# Reading the interface between a minibinder and an Hpt domain

The surface this binder covers is mostly helical, with a hydrophobic patch bordered by acidic side chains and a short loop at one edge. It belongs to an Hpt domain-containing protein from Pararhodobacter zhoushanensis. The binder is a 90-residue miniprotein that meets it with helices 1 and 3.

Target sequence: MIDWEHVNQLRTDVGDGFDDIVEVFLQEVSDRLARVDVDADLQTLAADLHFLKGAALNLGFQDFAERCARGEDSAMAGRRGEVTLSELIQSFEDTRAAFVSGLSRQAA

Starting binder: SERRRRREARARKIVRVLRKIVDRFVSGADNPEVREAFRELYEDIKERILGAGDPDALLELLREFLREFRRLKREFGGAGRRARRRRRRQ

A model of the two together, with the target as the first chain:
Amino acid sequence: MIDWEHVNQLRTDVGDGFDDIVEVFLQEVSDRLARVDVDADLQTLAADLHFLKGAALNLGFQDFAERCARGEDSAMAGRRGEVTLSELIQSFEDTRAAFVSGLSRQAA
Amino acid sequence: SERRRRREARARKIVRVLRKIVDRFVSGADNPEVREAFRELYEDIKERILGAGDPDALLELLREFLREFRRLKREFGGAGRRARRRRRRQ
């Protein structure tokens, strides 16, 4: 679900900037996910999923990034019906909750 | 124009975050060459962020900053033995 080794390395690299970096990436993912339209043209849909995948990998959100990658592949193949926005939203919400919980345990 | 205002606000937020990261790191560095290299990285990325018209470019520039920041940290290694690297080479 979450690549905690990547997350901890990011924290070490940026120090006190970690919370700010995380907030930027989380806000970008949330904003883009809110605008995804599965009925948009296939290139737009694939580009949105590609963006979400890249942002997710920077946060270490492995499972969500994989879902975005599969959605991107489906969109590029013309199979928009395989892209389920509600599942993507649920995956992001679940991952964000686990991420915040995990950070709290480590900050203690 | 509302789209542009959102982009500009986001760009300024990212620049503030990058400055915070660099200022914190530089304040802890004892080598002036190290401090200069990290400030130059910040200024380069800041100029490119503020000049970007594409919202996707902002996040890509942030990713580039993080890559270069890590690379410079590896190259200089804190208060490294390279403090006198500016000696002339013949």

Every structure and binding effect here is computed rather than measured.

The target's patch includes I21, V24, F25 and F51, with D13, D16, D20, E23, E28 and D31 around it. Every replacement is in the binder, and each step is compared with the parent sequence, the best design up to that point.

## Step 1: P55V+R70H

Assume P55V+R70H is introduced. Is binding predicted to drop? No, it is predicted to rise.

Both positions lie on helix 3. The binder's R70 forms a salt bridge with target D13, whereas H70 hydrogen-bonds to D13 and rests against both it and Q9. V55 only grazes target E28, where proline had no steady contact. Binder L66 also gains contact with target I21, and binder F69 with target D13. The compact histidine may let the helix settle closer, but the two replacements share the credit. Both enter the parent sequence.

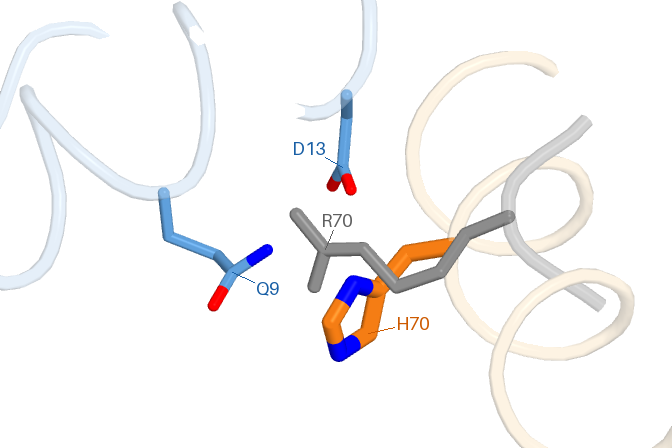
R70H beside target Q9 and D13, with the old side chain in gray, the new one in orange and target residues in blue. Each close-up shows one of several predicted models, with close polar atoms joined by dashes; the description keeps to bonds found in a majority of the models.

## Step 2: I21V+L62E

Would you expect I21V+L62E to help the binder engage the target? No, it is predicted to hinder engagement severely.

On helix 1, shortening binder I21 to valine gives up target V14, while target G17 and I21 stay in reach. On helix 3, L62 lies against target V24 and F25, but E62 leaves them and hydrogen-bonds to N58. Helix 1 also loses its salt bridges to target E23 and D16, gaining one to D20. A new hydrogen bond is probably poor payment for lost hydrophobic cover. The parent sequence stands.

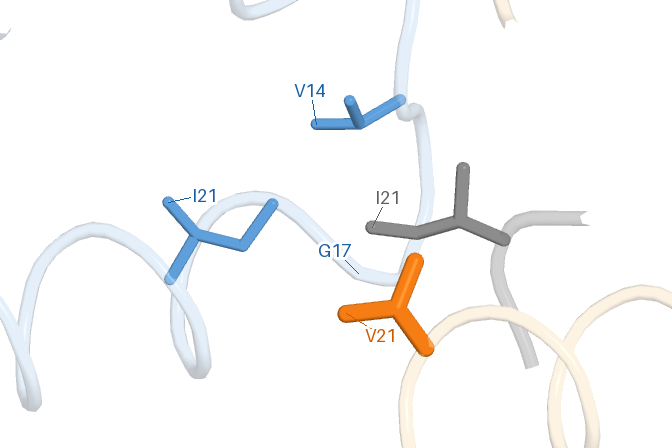
The binder's I21V with target V14, G17 and I21.

## Step 3: R24Q

Is R24Q bad news for binding? No, it is good news: predicted binding rises.

The arginine on helix 1 forms a salt bridge with D16 in the target's loop. Glutamine nestles against D16 and hydrogen-bonds to both its side chain and its backbone. An exposed salt bridge competes with water and is often worth little, so a shorter amide that fits the loop plausibly does more. R24Q is carried forward.

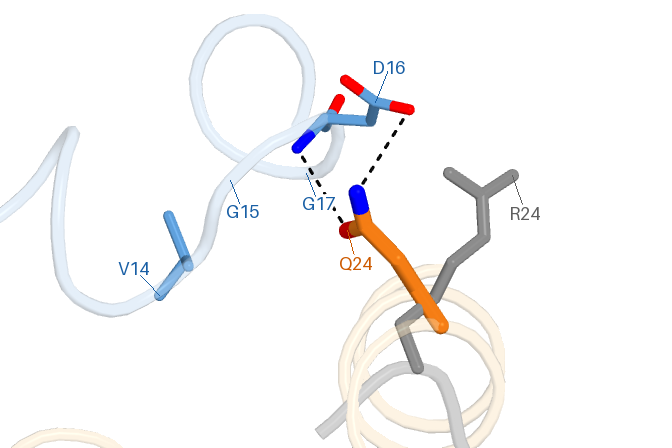
R24Q next to target V14, G15, D16 and G17.

## Step 4: V55A+D56G

Where does V55A+D56G belong: stronger binder, weaker binder or no change? It is predicted to be a much weaker binder.

In the parent sequence, V55 and D56 of helix 3 both touch target F51, and D56 forms a salt bridge with target R32. A55 merely brushes E28, and G56 scarcely reaches R32 or F51. Helix 1 trades contacts too, with binder I21 leaving target G17 and I21. Trimming both side chains probably loosens this end of the interface. Neither replacement is kept.

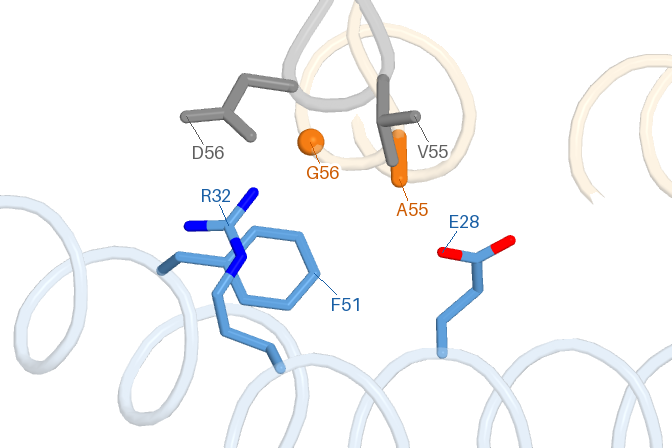
V55A and D56G with target E28, R32 and F51.

## Step 5: R10F

How would R10F change the interaction? It is predicted to weaken it greatly.

The binder's R10, on helix 1, forms salt bridges with target E28 and D31. Phenylalanine leans on V24 and E28 but can pair with neither acid, and binder I14 loses its contact with target V24. This acidic spot seems to need a positive charge more than extra hydrophobic surface. The arginine stays.

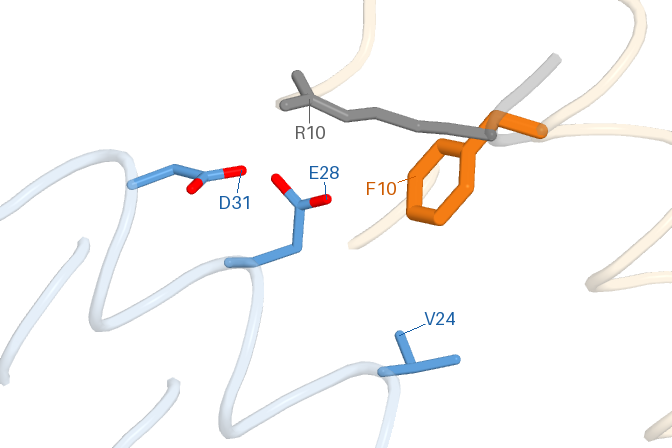
R10F near target V24, E28 and D31.

## Step 6: V55L+R63V

Suppose V55L+R63V is made. Is binding predicted to fall? No, it is predicted to stay about level.

L55 has no steady contact, so valine's touch on target F51 disappears. Further along helix 3, R63 lies across target F25, G54 and N58, and V63 keeps F25 and N58. Neither lost contact appears essential, although opposing effects could cancel. The parent sequence is unchanged.

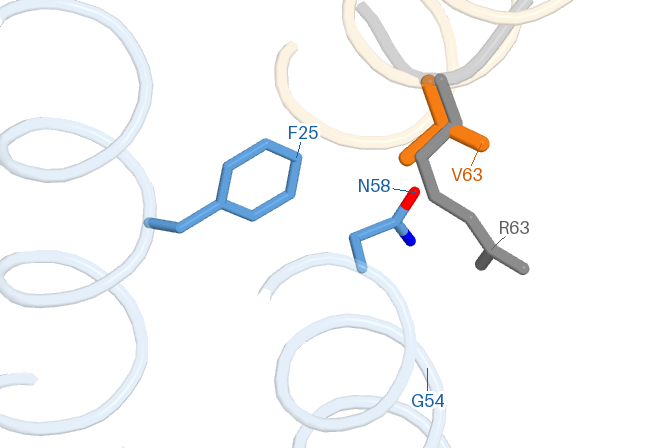
R63V with target F25, G54 and N58.

## Step 7: R63E

Would you expect R63E to help? Yes, the model says it should.

Like valine, glutamate gives up target G54 and stays against F25 and N58, but it adds a hydrogen bond to N58. That bond may explain the gain. Removing a positive charge from a very basic binder could also contribute. R63E joins the parent sequence.

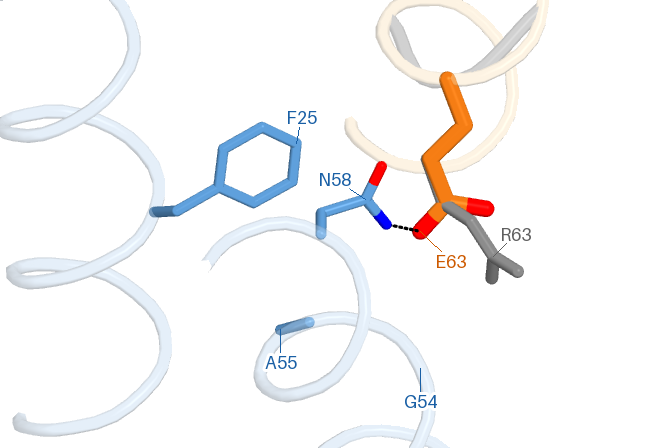
R63E with target F25, G54, A55 and N58.

## Step 8: I21V+L59V+L62G+K73Y

Does I21V+L59V+L62G+K73Y spell trouble? Yes, predicted binding suffers badly.

The variant cannot be placed reliably on the target, so only the old contacts can guide us. Binder I21 covers target V14, G17 and I21. On helix 3, L59 covers target F25, E28 and F51, L62 covers V24 and F25, and K73 hydrogen-bonds to the backbone of T12 and D13. Shrinking several hydrophobic side chains at once probably hollows out the interface, though no single replacement can be blamed. All are discarded.

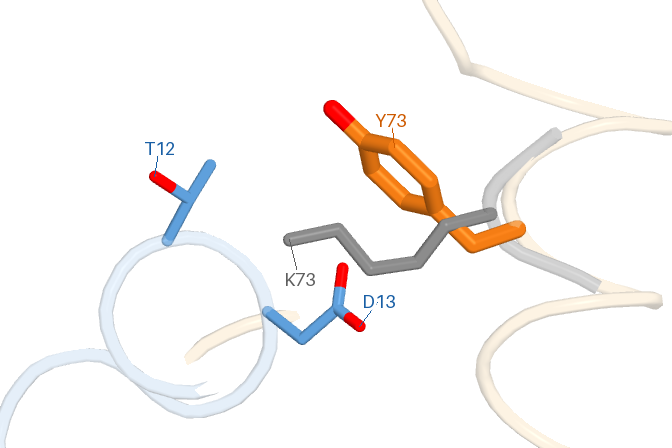
K73Y near target T12 and D13, with the variant laid onto the earlier design's pose.

## Step 9: D56F

Is D56F a stronger binder, a weaker one or no different? The prediction is a far weaker binder.

An aromatic ring might seem a good partner for target F51, yet F56 finds no steady contact. Aspartate's salt bridge to target R32 and its contact with F51 both vanish, and binder R3 ends up near the like charge of target R35. Together with step 4, this suggests that the small acid helps anchor helix 3. D56 remains.

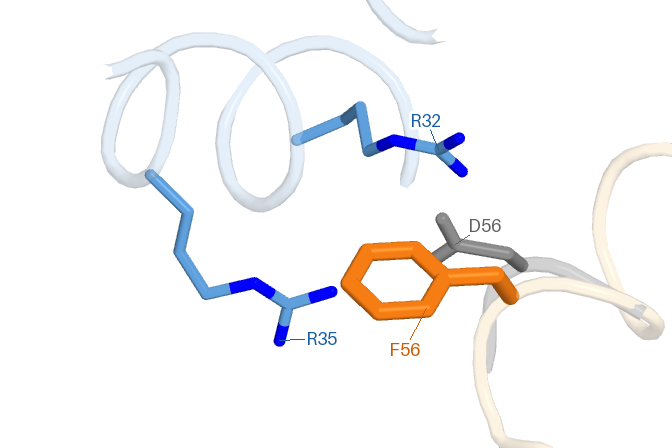
D56F with target R32 and R35, the old binder laid onto the new pose.

## Step 10: R6F+K20E+L59A+K73A

What would R6F+K20E+L59A+K73A do to the interaction? It is predicted to weaken it sharply.

No trustworthy pose emerges. Binder R6 has no steady contact to lose, but K20 on helix 1 touches target D16 and forms a salt bridge with D20, so glutamate there would face acids. Alanine at 59 would likely uncover target F25 and F51, and alanine at 73 cannot make lysine's hydrogen bonds. Any of these could contribute, and the parent sequence is retained.

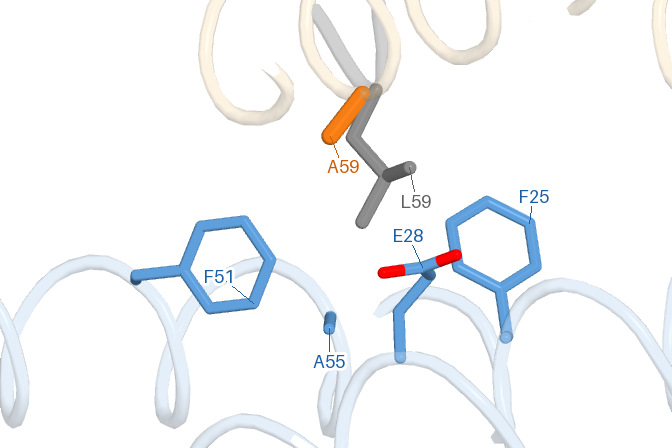
L59A with target F25, E28, F51 and A55, the variant laid onto the earlier design's pose.

## Step 11: K73R

Assume K73R is introduced. Does predicted binding drop? No, it holds roughly steady.

Lysine donates hydrogen bonds to the backbone of target T12 and D13. Arginine instead lies against D13 and forms a salt bridge with it. These look like comparable ways for a positive group to engage the end of a target helix. With no clear gain, K73 stays.

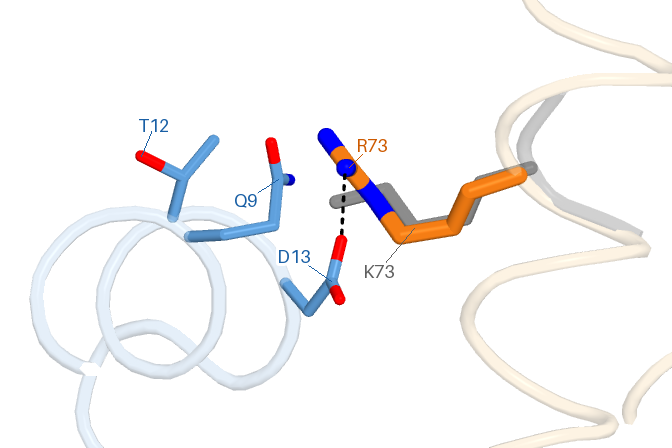
K73R beside target Q9, T12 and D13.

## Step 12: R74Q

Should R74Q help the binder engage the target? No, predicted engagement seems unaffected.

Position 74 on helix 3 is next to K73, yet neither arginine nor glutamine there touches the target steadily. The replacement that helped at position 24 has no partner here, and it is not adopted.

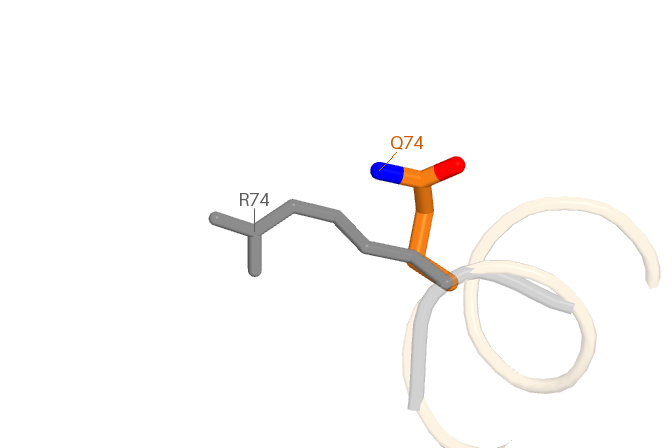
R74Q, with no target residue close enough to be drawn.

## Step 13: L66M

Is L66M bad news? Yes, binding is predicted to suffer heavily.

The binder's L66, on helix 3, fits among target L10, I21 and F25. Methionine leaves them all and touches V14. Binder Q24 also loses its hydrogen bond to the side chain of target D16, and new polar contacts from binder K20 and K73 do not compensate. Both side chains are hydrophobic, so shape probably decides: branched leucine fills a space that a flexible, linear chain does not. Leucine is kept.

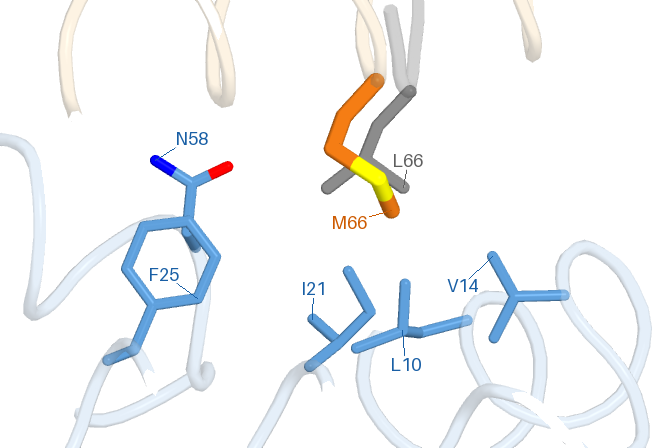
L66M among target L10, V14, I21, F25 and N58.

## Step 14: R10K+V17I+E63G+R71Q

Sort R10K+V17I+E63G+R71Q: stronger, weaker or unchanged? It is predicted to be a stronger binder.

K10 keeps the salt bridge to target E28 but not to D31. I17, on helix 1, meets target D20 and I21 as valine did. G63 loses the hydrogen bond to target N58 and only skims N58 and F25, while position 71 on helix 3 stays out of steady contact. Binder K13 also loses its salt bridge to target E23.

The contacts do not explain this gain. Isoleucine may fill its space better, but no variant tests it alone. Evidently the bond from step 7 is dispensable in this combination. All four replacements enter the parent sequence.

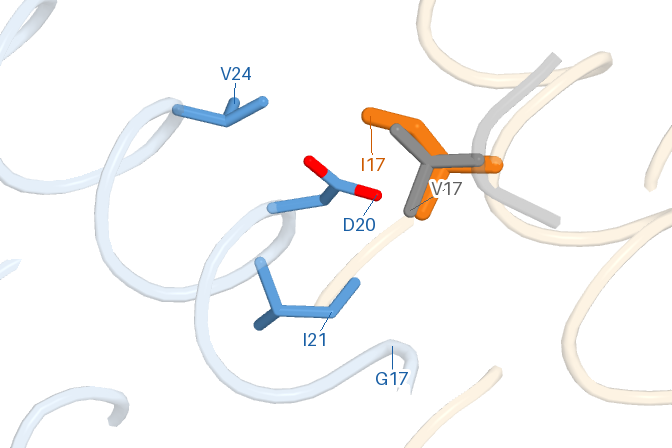
V17I with target G17, D20, I21 and V24.

## Step 15: K13R+K73R

How would K13R+K73R alter the interaction? It is predicted to leave it much the same.

R13 on helix 1 restores the salt bridge to target E23. R73 again exchanges backbone hydrogen bonds at target T12 and D13 for a salt bridge to D13. Extra ion pairs at the rim seem to add little, and both lysines stay.

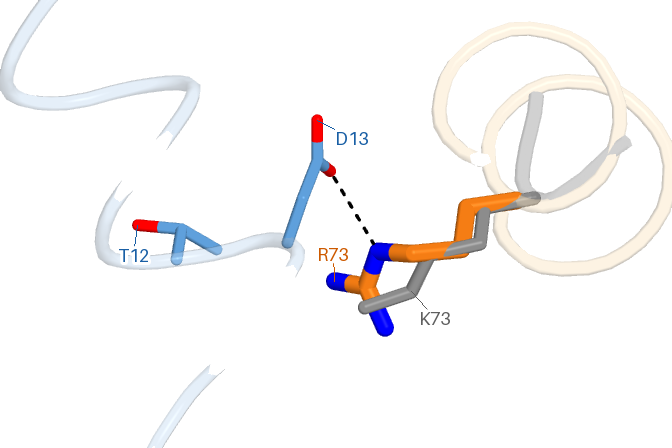
K73R with target T12 and D13.

## Step 16: I17F+Q24F+L62I+K73I

Suppose I17F+Q24F+L62I+K73I is introduced. Is binding predicted to drop? Yes, and steeply.

The model finds no convincing placement, so the reasons are conjecture. Phenylalanine may crowd the space that binder I17 occupies against target D20 and I21. Isoleucine at 62 branches differently from the leucine covering target V24 and F25. F24 and I73 lack the polar groups that bond to target D16 and to the backbone of T12 and D13. The parent sequence stands.

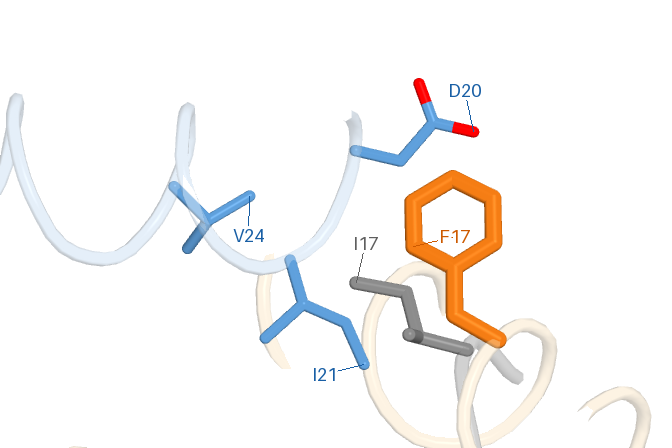
I17F near target D20, I21 and V24.

## Step 17: K10R+Q24E+V55P+H70R

Would you expect K10R+Q24E+V55P+H70R to help? No, it is predicted to hinder engagement.

R10 regains the salt bridge to target D31. E24 keeps a hydrogen bond to the backbone of target D16 but brings a negative charge close to that acid. P55 loses valine's faint contacts, and R70 touches target Q9 and D13 without histidine's hydrogen bonds. Repulsion and lost bonds plausibly outweigh the recovered ion pair, in line with steps 1 and 3. None of these replacements is kept.

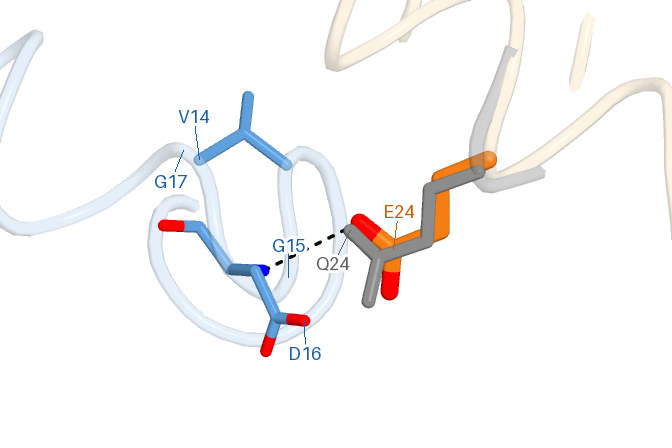
Q24E next to target V14, G15, D16 and G17.

## What this target wants from a binder

The best design comes from step 14 and differs from the start by R10K+V17I+R24Q+P55V+R63G+R70H+R71Q. It is predicted to bind far better than the starting binder, and its interface is modelled with confidence.

Final binder: SERRRRREAKARKIVRILRKIVDQFVSGADNPEVREAFRELYEDIKERILGAGDVDALLELLGEFLREFHQLKREFGGAGRRARRRRRRQ

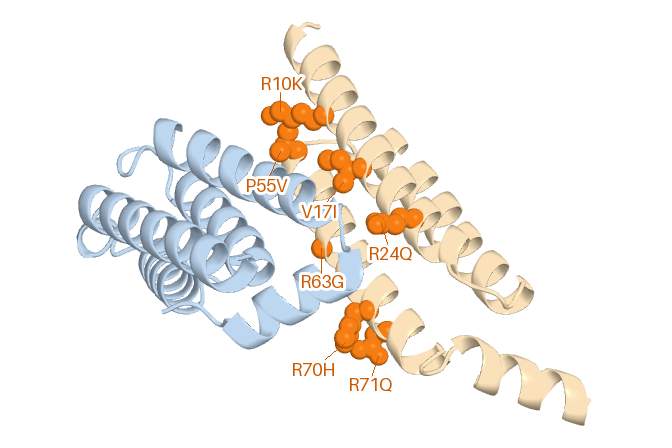
The final complex, with the target in pale blue, the binder in pale orange and side chains that differ from the start as orange spheres.

The predictions favor a center of branched hydrophobic side chains. Binder I14, I17 and I21 on helix 1, with L59, L62 and L66 on helix 3, cover target L10, V14, I21, V24, F25 and F51. The evidence is most direct for L66, since positions 21, 59 and 62 change only in combinations and 14 is untested.

Around that center, they favor well-matched polar groups: a positive residue at binder position 10 for target E28, aspartate at 56 for target R32, and glutamine at 24 for target D16. Binder K20 pairs with target D20. Binder H70, which arrives together with V55, engages target Q9 and D13, and either lysine or arginine serves at 73. Positions 13, 63 and 74 appear more tolerant.

The predictions argue against shrinking or charging the hydrophobic center, methionine at 66, phenylalanine in place of the charges at 10 or 56, and, more tentatively, acids facing target D16 and D20.